# Tuning a minibinder against an abasic site processing protein

The starting design is a 71-residue helical minibinder, set against an abasic site processing protein from Hyphomicrobiales.

Target sequence: MCGRYAQTSSRAALASLLGAIAPDDFQPRFNISPTQMVPVALIENGTRRIGMQRWGLVPANAADEKSVPLLFNARGETVAQKPTFRSALQKRRCLVPADAWYEWRTIGRFKQPFMVRRTDREPFMFAGVWEAWRRPDGSTLRSFAVVTIAAKGALADIHERMPAVMQREHWDAWLDTRVDGSSLVLRCLDGEPAESFETIAIGARVNQAGNDGPEVQEPASDQEPPAEPAQPRLI

Starting binder: MLTKEEKEKFLDLLMDYSLILGQPSPYDFYKKMAEDLIKSYSPEEIREFIEEMKDNPDIFFELLRRFRKRR

Co-folded model of the target and the binder:
Amino acid sequence: MCGRYAQTSSRAALASLLGAIAPDDFQPRFNISPTQMVPVALIENGTRRIGMQRWGLVPANAADEKSVPLLFNARGETVAQKPTFRSALQKRRCLVPADAWYEWRTIGRFKQPFMVRRTDREPFMFAGVWEAWRRPDGSTLRSFAVVTIAAKGALADIHERMPAVMQREHWDAWLDTRVDGSSLVLRCLDGEPAESFETIAIGARVNQAGNDGPEVQEPASDQEPPAEPAQPRLI
Amino acid sequence: MLTKEEKEKFLDLLMDYSLILGQPSPYDFYKKMAEDLIKSYSPEEIREFIEEMKDNPDIFFELLRRFRKRR
């Protein structure tokens, strides 16, 4: 599963890159976790828009957002067949801007965090599927899941899954819901090659989602060692 | 009977969810949780939890709820 990322590019940079309207401002986020509101790009009435959505898809038929599973990932291998995701794959695709994501490698009793980012330091887009849910109070919540694939190349040495990072030539087809969610759209999920990314060992500051400053991304050599090698955290 | 590798994978997945939620617990908490659940369920049920939990956080939340209820 893929459950942490950073989105640090500005609204203006993302709007320019995507050719999108971005009416709302947002701050850099260094440590995004599920349930948080984050910017995503979609096509609405023929216009690309960047708007805020909840990471963790709420099905349209949910009685209460807290009574539903936390659906923050959708496996690319099954997304077209799963009832929860099938309609969203056909009709409600989005791009999720990111500048890095985080994975943990198991080393004995420890989870070693790694930051994954493009070697060219440019922002990139996860493949997403989204849903609109009408709350009991009549307001609407938009929410999304990140599509995942099997980790590729050297990324598989850290974790078995990765987000589907869309190649730029596939952004238009992925966003355009007039494009059938058939084999063409599913091939977009093959994603960027592993060679596009670098992995950087980082320290344990990222483990707590409340640590949302640039210091979570400092290389492990620049961070304090874990206080207790046998217990990464005490509750 | 579960293998050592299967028991370790089960513990590993429980710890992964702790990290994703951004409020990790100590290793000994999840070690105890894994041990108690292995005693409470058949090996086949634990193998199913391992496979399903990879992409289904409901399994983790339900197992956590059951573990806390017993304490």
């Amino acid at each position: 599963m893929c459950g942490r990322y950073a989105q640090t590019s500005s609204r203006a940079a993302l709007a320019s890159l995507l050719g999108a309207i971005a009416p709302d401002d947002f701050q850099p986020r260094f440590n995004i976790s599920p349930t948080q509101m984050v910017p995503v790009a979609l096509i609405e009435n023929g216009t690309r828009r960047i708007g805020m959505q909840r990471w963790g898809l709420v099905p349209a038929n949910a009685a209460d957002e807290k009574s539903v599973p936390l659906l923050f990932n959708a496996r690319g291998e099954t997304v077209a067949q799963k009832p929860t995701f099938r309609s969203a794959l056909q009709k409600r695709r989005c791009l999720v801007p990111a500048d890095a994501w985080y994975e943990w490698r198991t080393i004995g009793r420890f989870k070693q965090p790694f930051m994954v980012r493009r070697t060219d330091r440019e922002p990139f887009m996860f493949a997403g599927v989204w849903e609109a849910w009408r709350r009991p109070d009549g307001s609407t919540l938009r929410s999304f899941a990140v599509v995942t694939i099997a980790a590729k190349g050297a990324l598989a040495d850290i974790h078995e899954r990765m987000p589907a990072v869309m190649q730029r030539e596939h952004w238009d087809a992925w966003l355009d819901t007039r494009v059938d969610g058939s084999s063409l759209v599913l091939r977009c999920l093959d994603g960027e090659p592993a060679e596009s990314f670098e992995t950087i060992a980082i320290g344990a500051r990222v483990n707590q989602a409340g640590n949302d400053g640039p210091e979570v991304q400092e290389p492990a050599s620049d961070q304090e060692p874990p206080a207790e090698p046998a217990q990464p955290r005490l509750i | 009977m579960l293998t050592k590798e299967e028991k370790e994978k089960f513990l590993d997945l429980l710890m992964d969810y702790s990290l994703i939620l951004g409020q990790p617990s100590p290793y000994d908490f999840y070690k105890k949780m894994a041990e108690d659940l292995i005693k409470s369920y058949s090996p086949e049920e634990i193998r199913e939890f391992i496979e399903e939990m990879k992409d289904n956080p409901d399994i983790f939340f339900e197992l956590l709820r059951r573990f806390r209820k017993r304490r």

The binder's helix 1 lies across target M1, R4, F72, W104 and K111. Helix 2 reaches target R109, helix 3 meets target R75, and helix 4 rests on target P69, L70 and F72.

All structures and binding outcomes here are computed predictions, not measurements. Substitutions always refer to the binder, and each variant is built on and compared with the incumbent, the best design so far.

## Salt bridges and the loop after helix 1

What does D12E/L21M do, given that binder D12 bonds to target T106 and K111 while L21 grazes target R4 and L70? The pair is predicted to be tolerated, leaving the incumbent in place. E12 keeps both bonds and M21 settles against target P34 and L70, without a net gain.

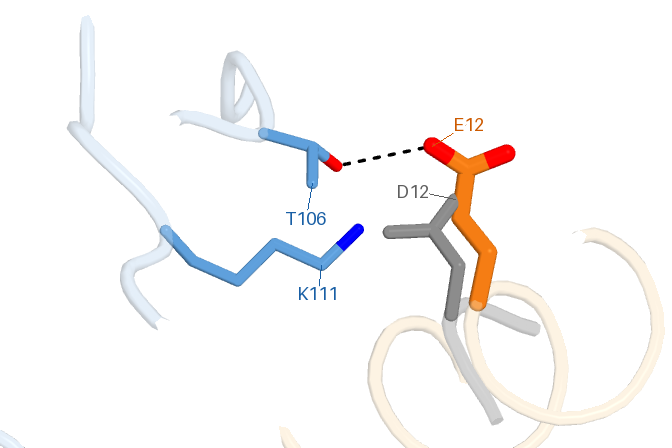
D12E beside target T106 and K111, with the old side chain gray, the new one orange and target residues blue. Here and below, any dashes link polar atoms that lie close in one sampled model; the text counts only contacts that most of the models share.

How does K9M/D55E fare, when binder K9 pairs with target E160 and D55 with target R75? Binding is predicted to change little, so the incumbent stays. M9 gives up its salt bridge, while E55 reaches both target R75 and K82; loss and gain may cancel.

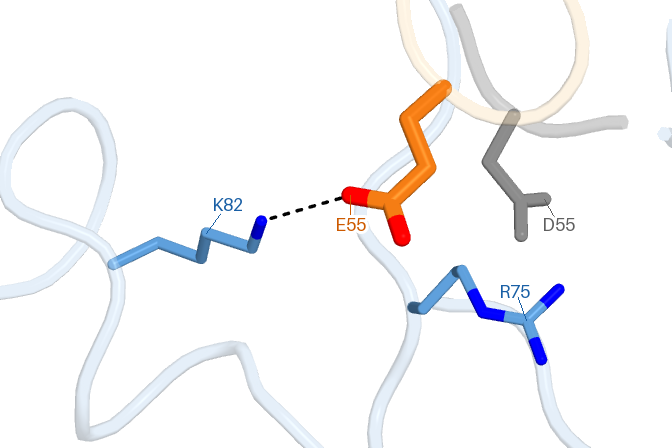
D55E with target R75 and K82.

Binder Q23 only brushes target N207, and K54 only brushes target M1. What comes of Q23T/K54L? It is predicted to be advantageous and becomes the incumbent. Neither new residue holds a steady contact, but binder D55 gains a salt bridge to target K82. Removing the neighboring lysine may favor that pairing, though neither substitution is isolated.

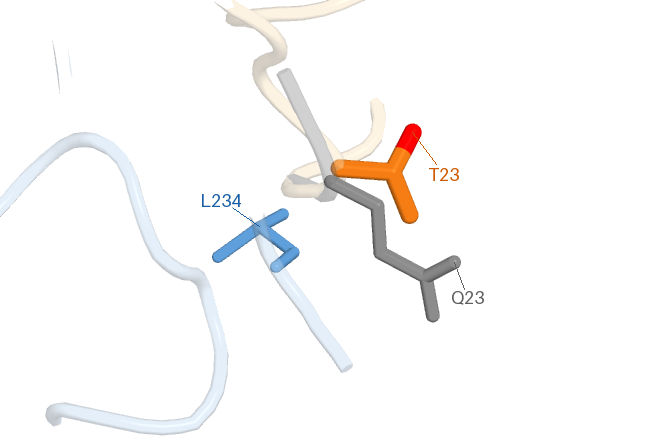
Q23T near target L234.

What about P26L, at a loop proline that skims target A230? This is predicted to be tolerated and is not kept. L26 lies against target E228, P229, Q231 and P232. That terminal stretch is probably flexible, which could make contacts there worth little.

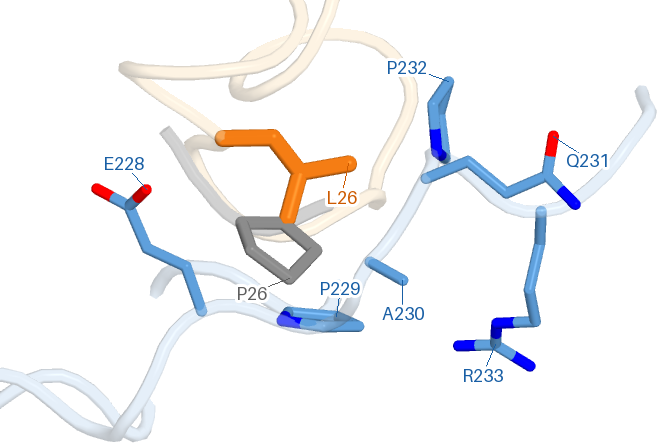
P26L with target residues E228 through R233.

## Helix 1 and the acid on helix 3

Binder D16 touches target M1 and pairs with K111. Binder L19 nestles against target W104, K111 and N207, its backbone bonded to R4. What follows from D16G/L19V? The prediction is severely damaging, and the variant is dropped. No reliable binding arrangement emerges. Glycine removes a charge and valine shortens a hydrophobic contact, and both suit helices less well, so either could be responsible.

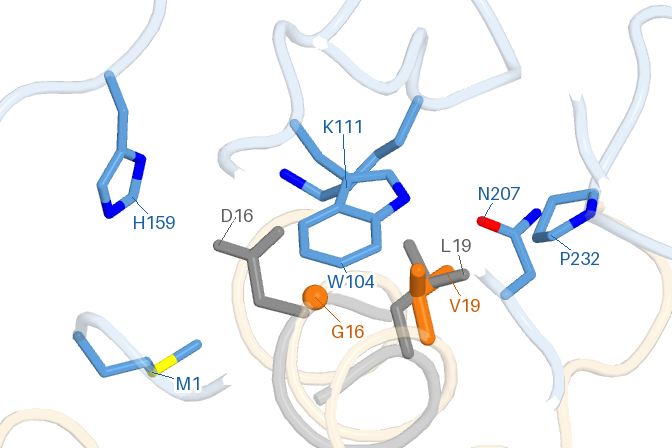
D16G/L19V with target M1, W104, K111, H159, N207 and P232.

Binder Y17 rests on target M1 and F72, so what happens when Y17F removes its hydroxyl? The change is predicted to be tolerated, and tyrosine stays. F17 keeps only the target M1 contact, suggesting that neither the hydroxyl nor this touch on F72 is essential.

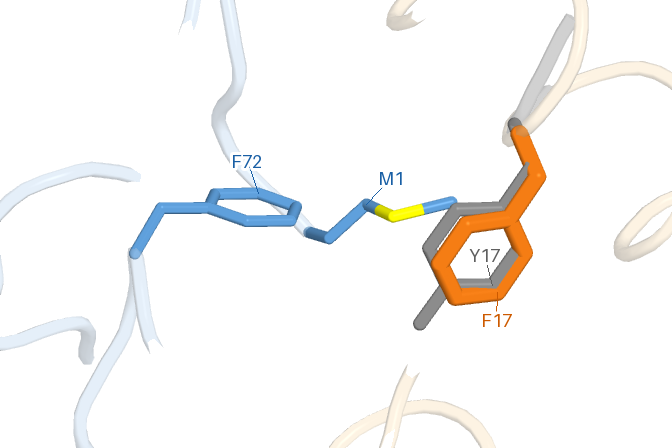
Y17F with target M1 and F72.

D16L/D55Q neutralizes two binder acids, partners of target K111 and K82 respectively. How does the complex respond? The pair is predicted to be highly damaging and is discarded. The binder cannot be placed with confidence. Neither replacement can form a salt bridge, a plausible cause, although their shares cannot be separated.

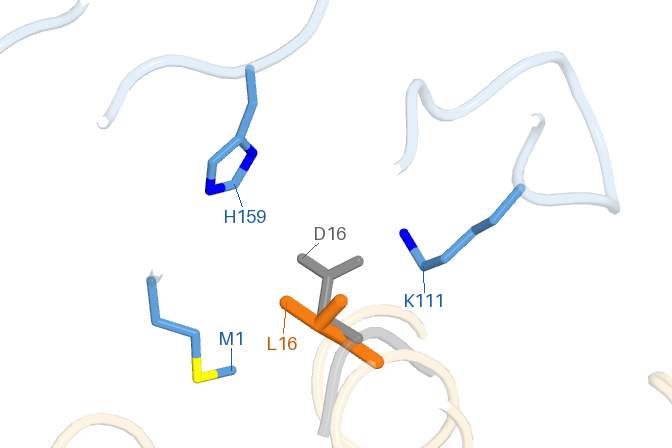
D16L with target M1, K111 and H159.

And L19E/D55V, which alters the binder leucine against target W104 and the aspartate paired with target K82? Heavy damage is predicted, so the incumbent stands. Again there is no dependable pose. Glutamate may be poorly suited to a hydrophobic spot, and valine cannot pair with lysine; either might suffice.

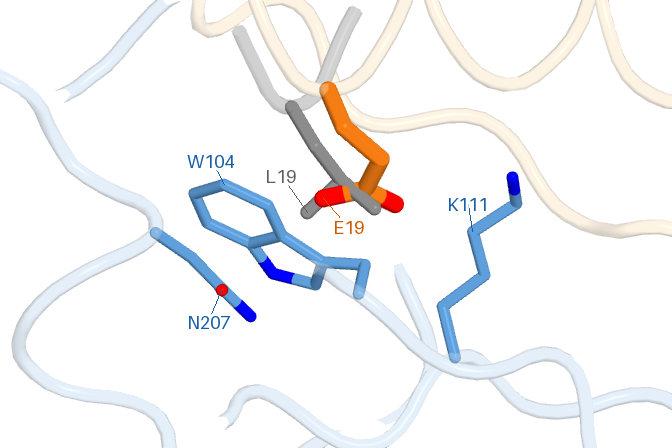
L19E with target W104, K111 and N207.

## The loop and the start of helix 4

Binder G22 passes lightly by target R4 and N207 through A209. What does G22K bring? It is predicted to be damaging and is set aside. K22 hydrogen-bonds to target S33 and touches A209, but the binder shifts, and its I20 loses a backbone bond to target R4. This turn may need glycine's small size or flexibility.

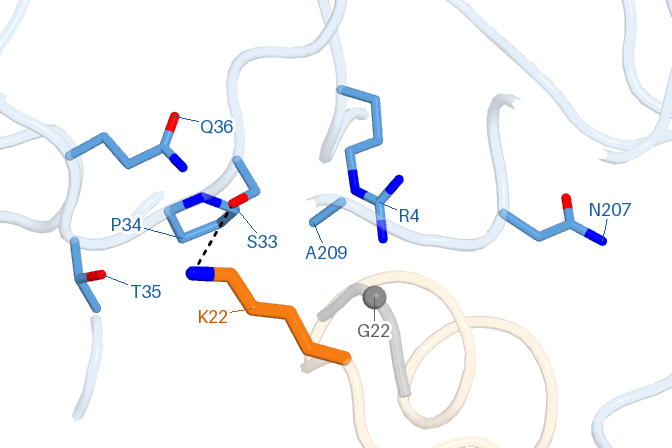
G22K with target R4, S33, P34, N207 and A209.

Binder T23 has no lasting contact, whereas P57 sits on target L70 and F72. Where does T23D/P57A lead? The variant is predicted to be advantageous and takes over as incumbent. D23 remains free, but A57 forms a backbone-to-backbone hydrogen bond with target L70. Binder E51 and E52 also pair with target R75 and K82, respectively. Alanine has the backbone NH that proline lacks, an attractive explanation, though D23 may contribute.

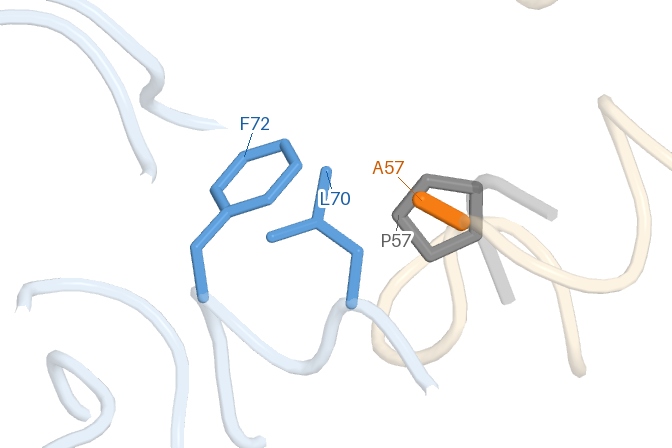
P57A with target L70 and F72.

What is the effect of K4E/Y17H, changing a binder lysine with no steady partner and the tyrosine on target M1 and F72? Predicted to be damaging, it goes no further. E4 makes no steady contact, H17 retains only target M1, and the salt bridges from binder E51 and E52 disappear. Histidine may be too polar here, but the charge reversal clouds that reading.

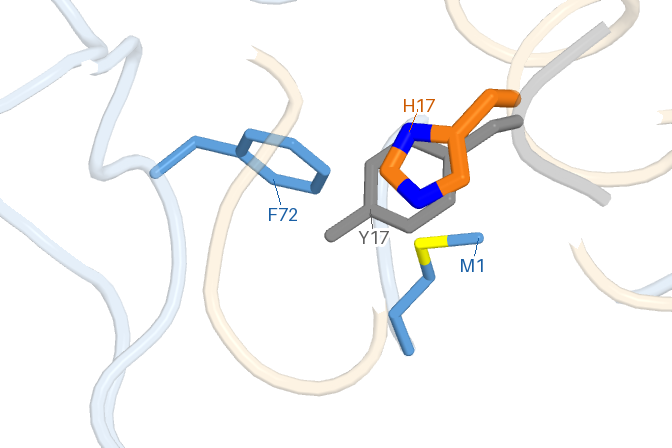
Y17H with target M1 and F72.

Binder D28 pairs with target R109, and A57 bonds to the backbone of target L70. How does enlarging both through D28E/A57V turn out? The prediction is damaging, so both originals remain. E28 keeps its salt bridge, but V57 loses the backbone bond and the binder moves. Branched valine probably hinders the close approach, though it is not tested alone.

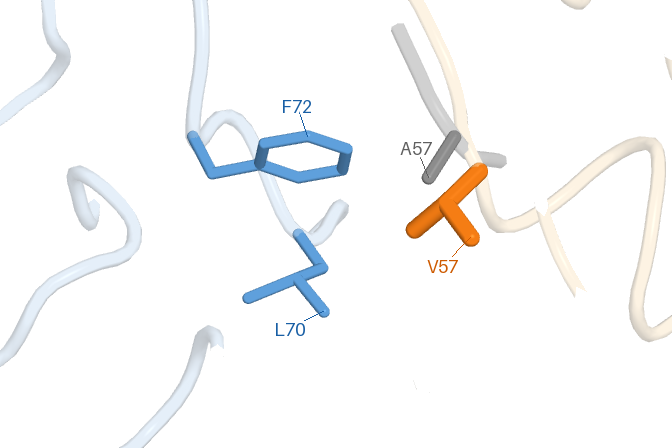
A57V with target L70 and F72.

## The hydrophobic patch and its charged neighbors

What does Y17I/L54K do, with binder Y17 on target M1 and F72, and L54 now leaning on target R75? It is predicted to be tolerated, without displacing the incumbent. I17 touches only target M1, and K54 leaves R75. Position 17 apparently needs no aromatic ring, and leucine at 54 looks dispensable in this combination.

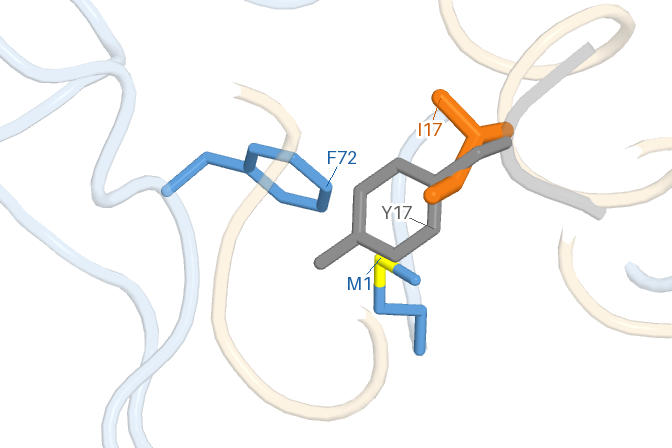
Y17I with target M1 and F72.

Binder E52 pairs with target K82, and D58 touches target P69. Does E52L/D58T make a difference? Little is predicted: the pair is tolerated but not adopted. T58 still meets target P69, while L52 has no steady partner. The binder shifts and its D28 and E51 lose their salt bridges too, so the contacts do not readily explain the even result.

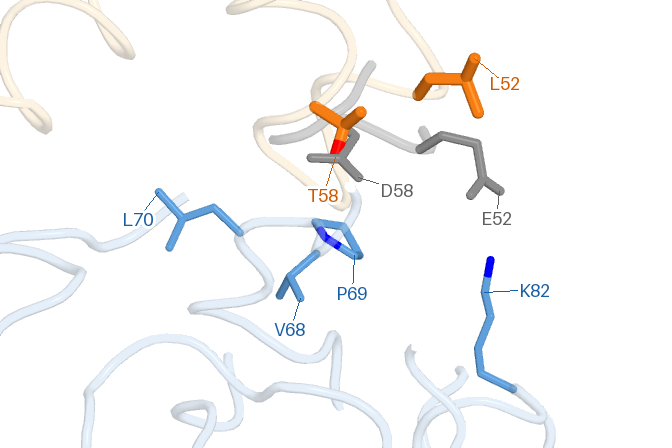
E52L/D58T with target V68, P69, L70 and K82.

What happens with Y17H alone, replacing the binder ring that covers target M1 and F72? It is predicted to be damaging and is rejected. H17 keeps target M1 and loses F72, but so do the tolerated phenylalanine and isoleucine. Histidine's greater polarity is therefore the likelier problem, and K4E is not needed for a decline.

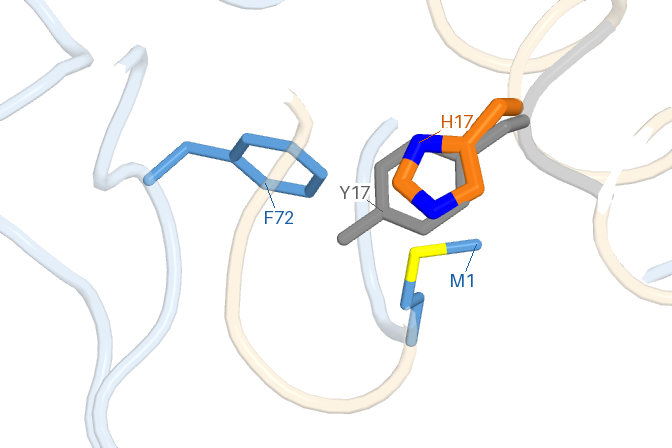
Y17H on its own, with target M1 and F72.

Binder I20 fits among target M1, G3, P34 and F72, with its backbone bonded to R4, while binder D12 holds target T106 and K111. What results from D12E/I20H? Severe damage is predicted, and the incumbent remains. E12 keeps both bonds, but H20 trades target P34 and F72 for W104 as the binder shifts. Since D12E was tolerated in an earlier pairing, suspicion falls on the polar ring in this largely nonpolar pocket.

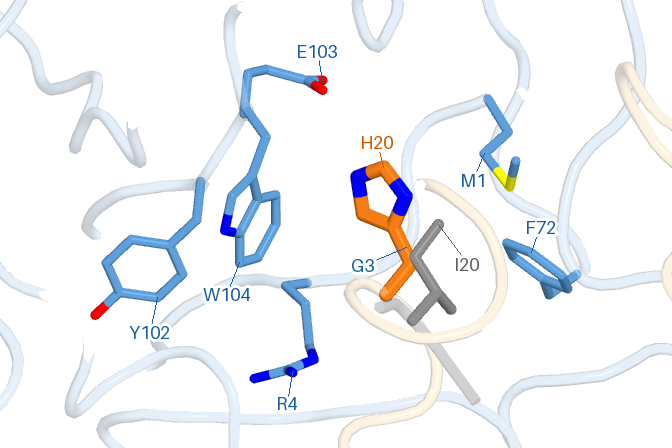
I20H with target M1, G3, R4, F72 and W104.

How about S18P/I20L, changing a binder serine without steady contacts and that same pocket isoleucine? This pair is predicted to be strongly damaging and is not retained. P18 finds no steady partner, and L20 swaps target P34 for W104 in a shifted pose. Proline may distort helix 1, or the pocket may prefer isoleucine's shape; the pairing leaves this open.

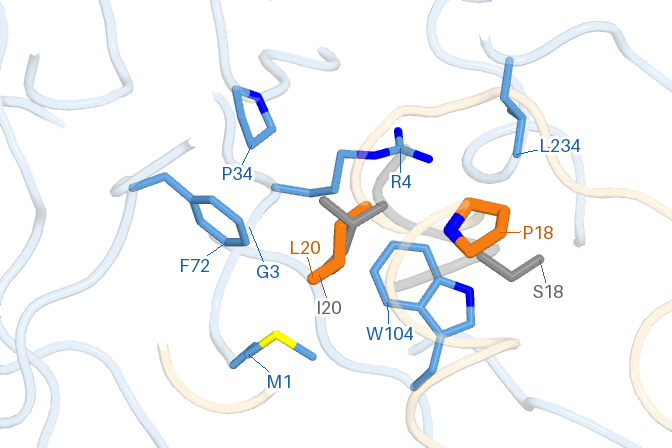
S18P/I20L with target M1, G3, R4, P34, F72 and W104.

Binder E51 forms a salt bridge with target R75. What does shortening it through E51D do? The substitution is predicted to be advantageous and is carried forward. D51 keeps the salt bridge and adds a backbone hydrogen bond with target R75. Binder A57 and F61 gain contacts with target F72 and L70, respectively, although binder E52 releases target K82. The shorter acid may let helices 3 and 4 seat more closely.

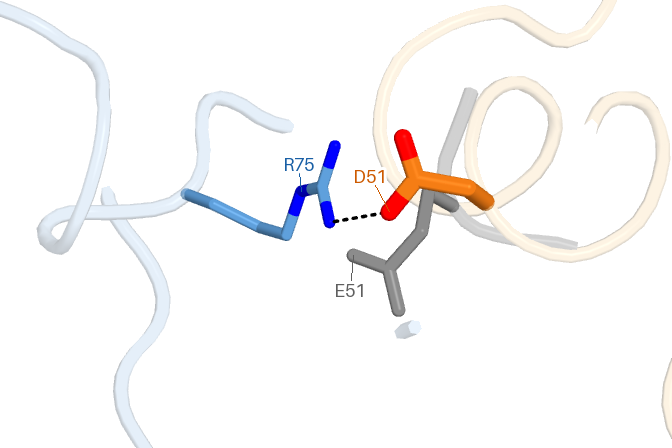
E51D with target R75.

## What the target wants from a binder

The best design carries Q23D/E51D/K54L/P57A relative to the start. Its predicted binding is far better, and its interface is modelled with confidence.

Final binder: MLTKEEKEKFLDLLMDYSLILGDPSPYDFYKKMAEDLIKSYSPEEIREFIDEMLDNADIFFELLRRFRKRR

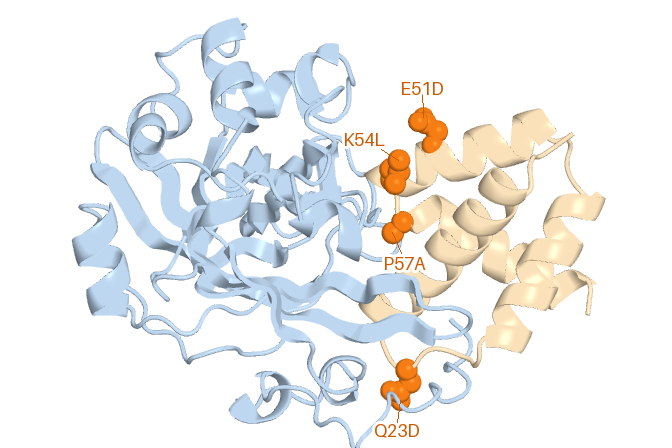
The final complex, with the target pale blue, the binder pale orange and side chains that differ from the start as orange spheres.

The predictions favor a hydrophobic center on helix 1: binder L19 against target W104, I20 among target M1, G3, P34 and F72, and both backbones bonded to target R4. Binder position 17 accepts tyrosine, phenylalanine or isoleucine, with glycine preferred to lysine at 22.

Around that center, they favor acids facing the target's basic residues: binder 12 and 16 toward K111, a short aspartate at 51 toward R75, and an acid at 55 toward R75 and K82. At binder 57, a small residue with a free backbone NH appears best for bonding to target L70.

They argue against histidine at binder 17 and, from paired substitutions only, against replacing L19 or I20, neutralizing D16 or D55, putting proline at 18 or placing valine at 57. Extra contacts with the target's terminal stretch bring no clear predicted benefit.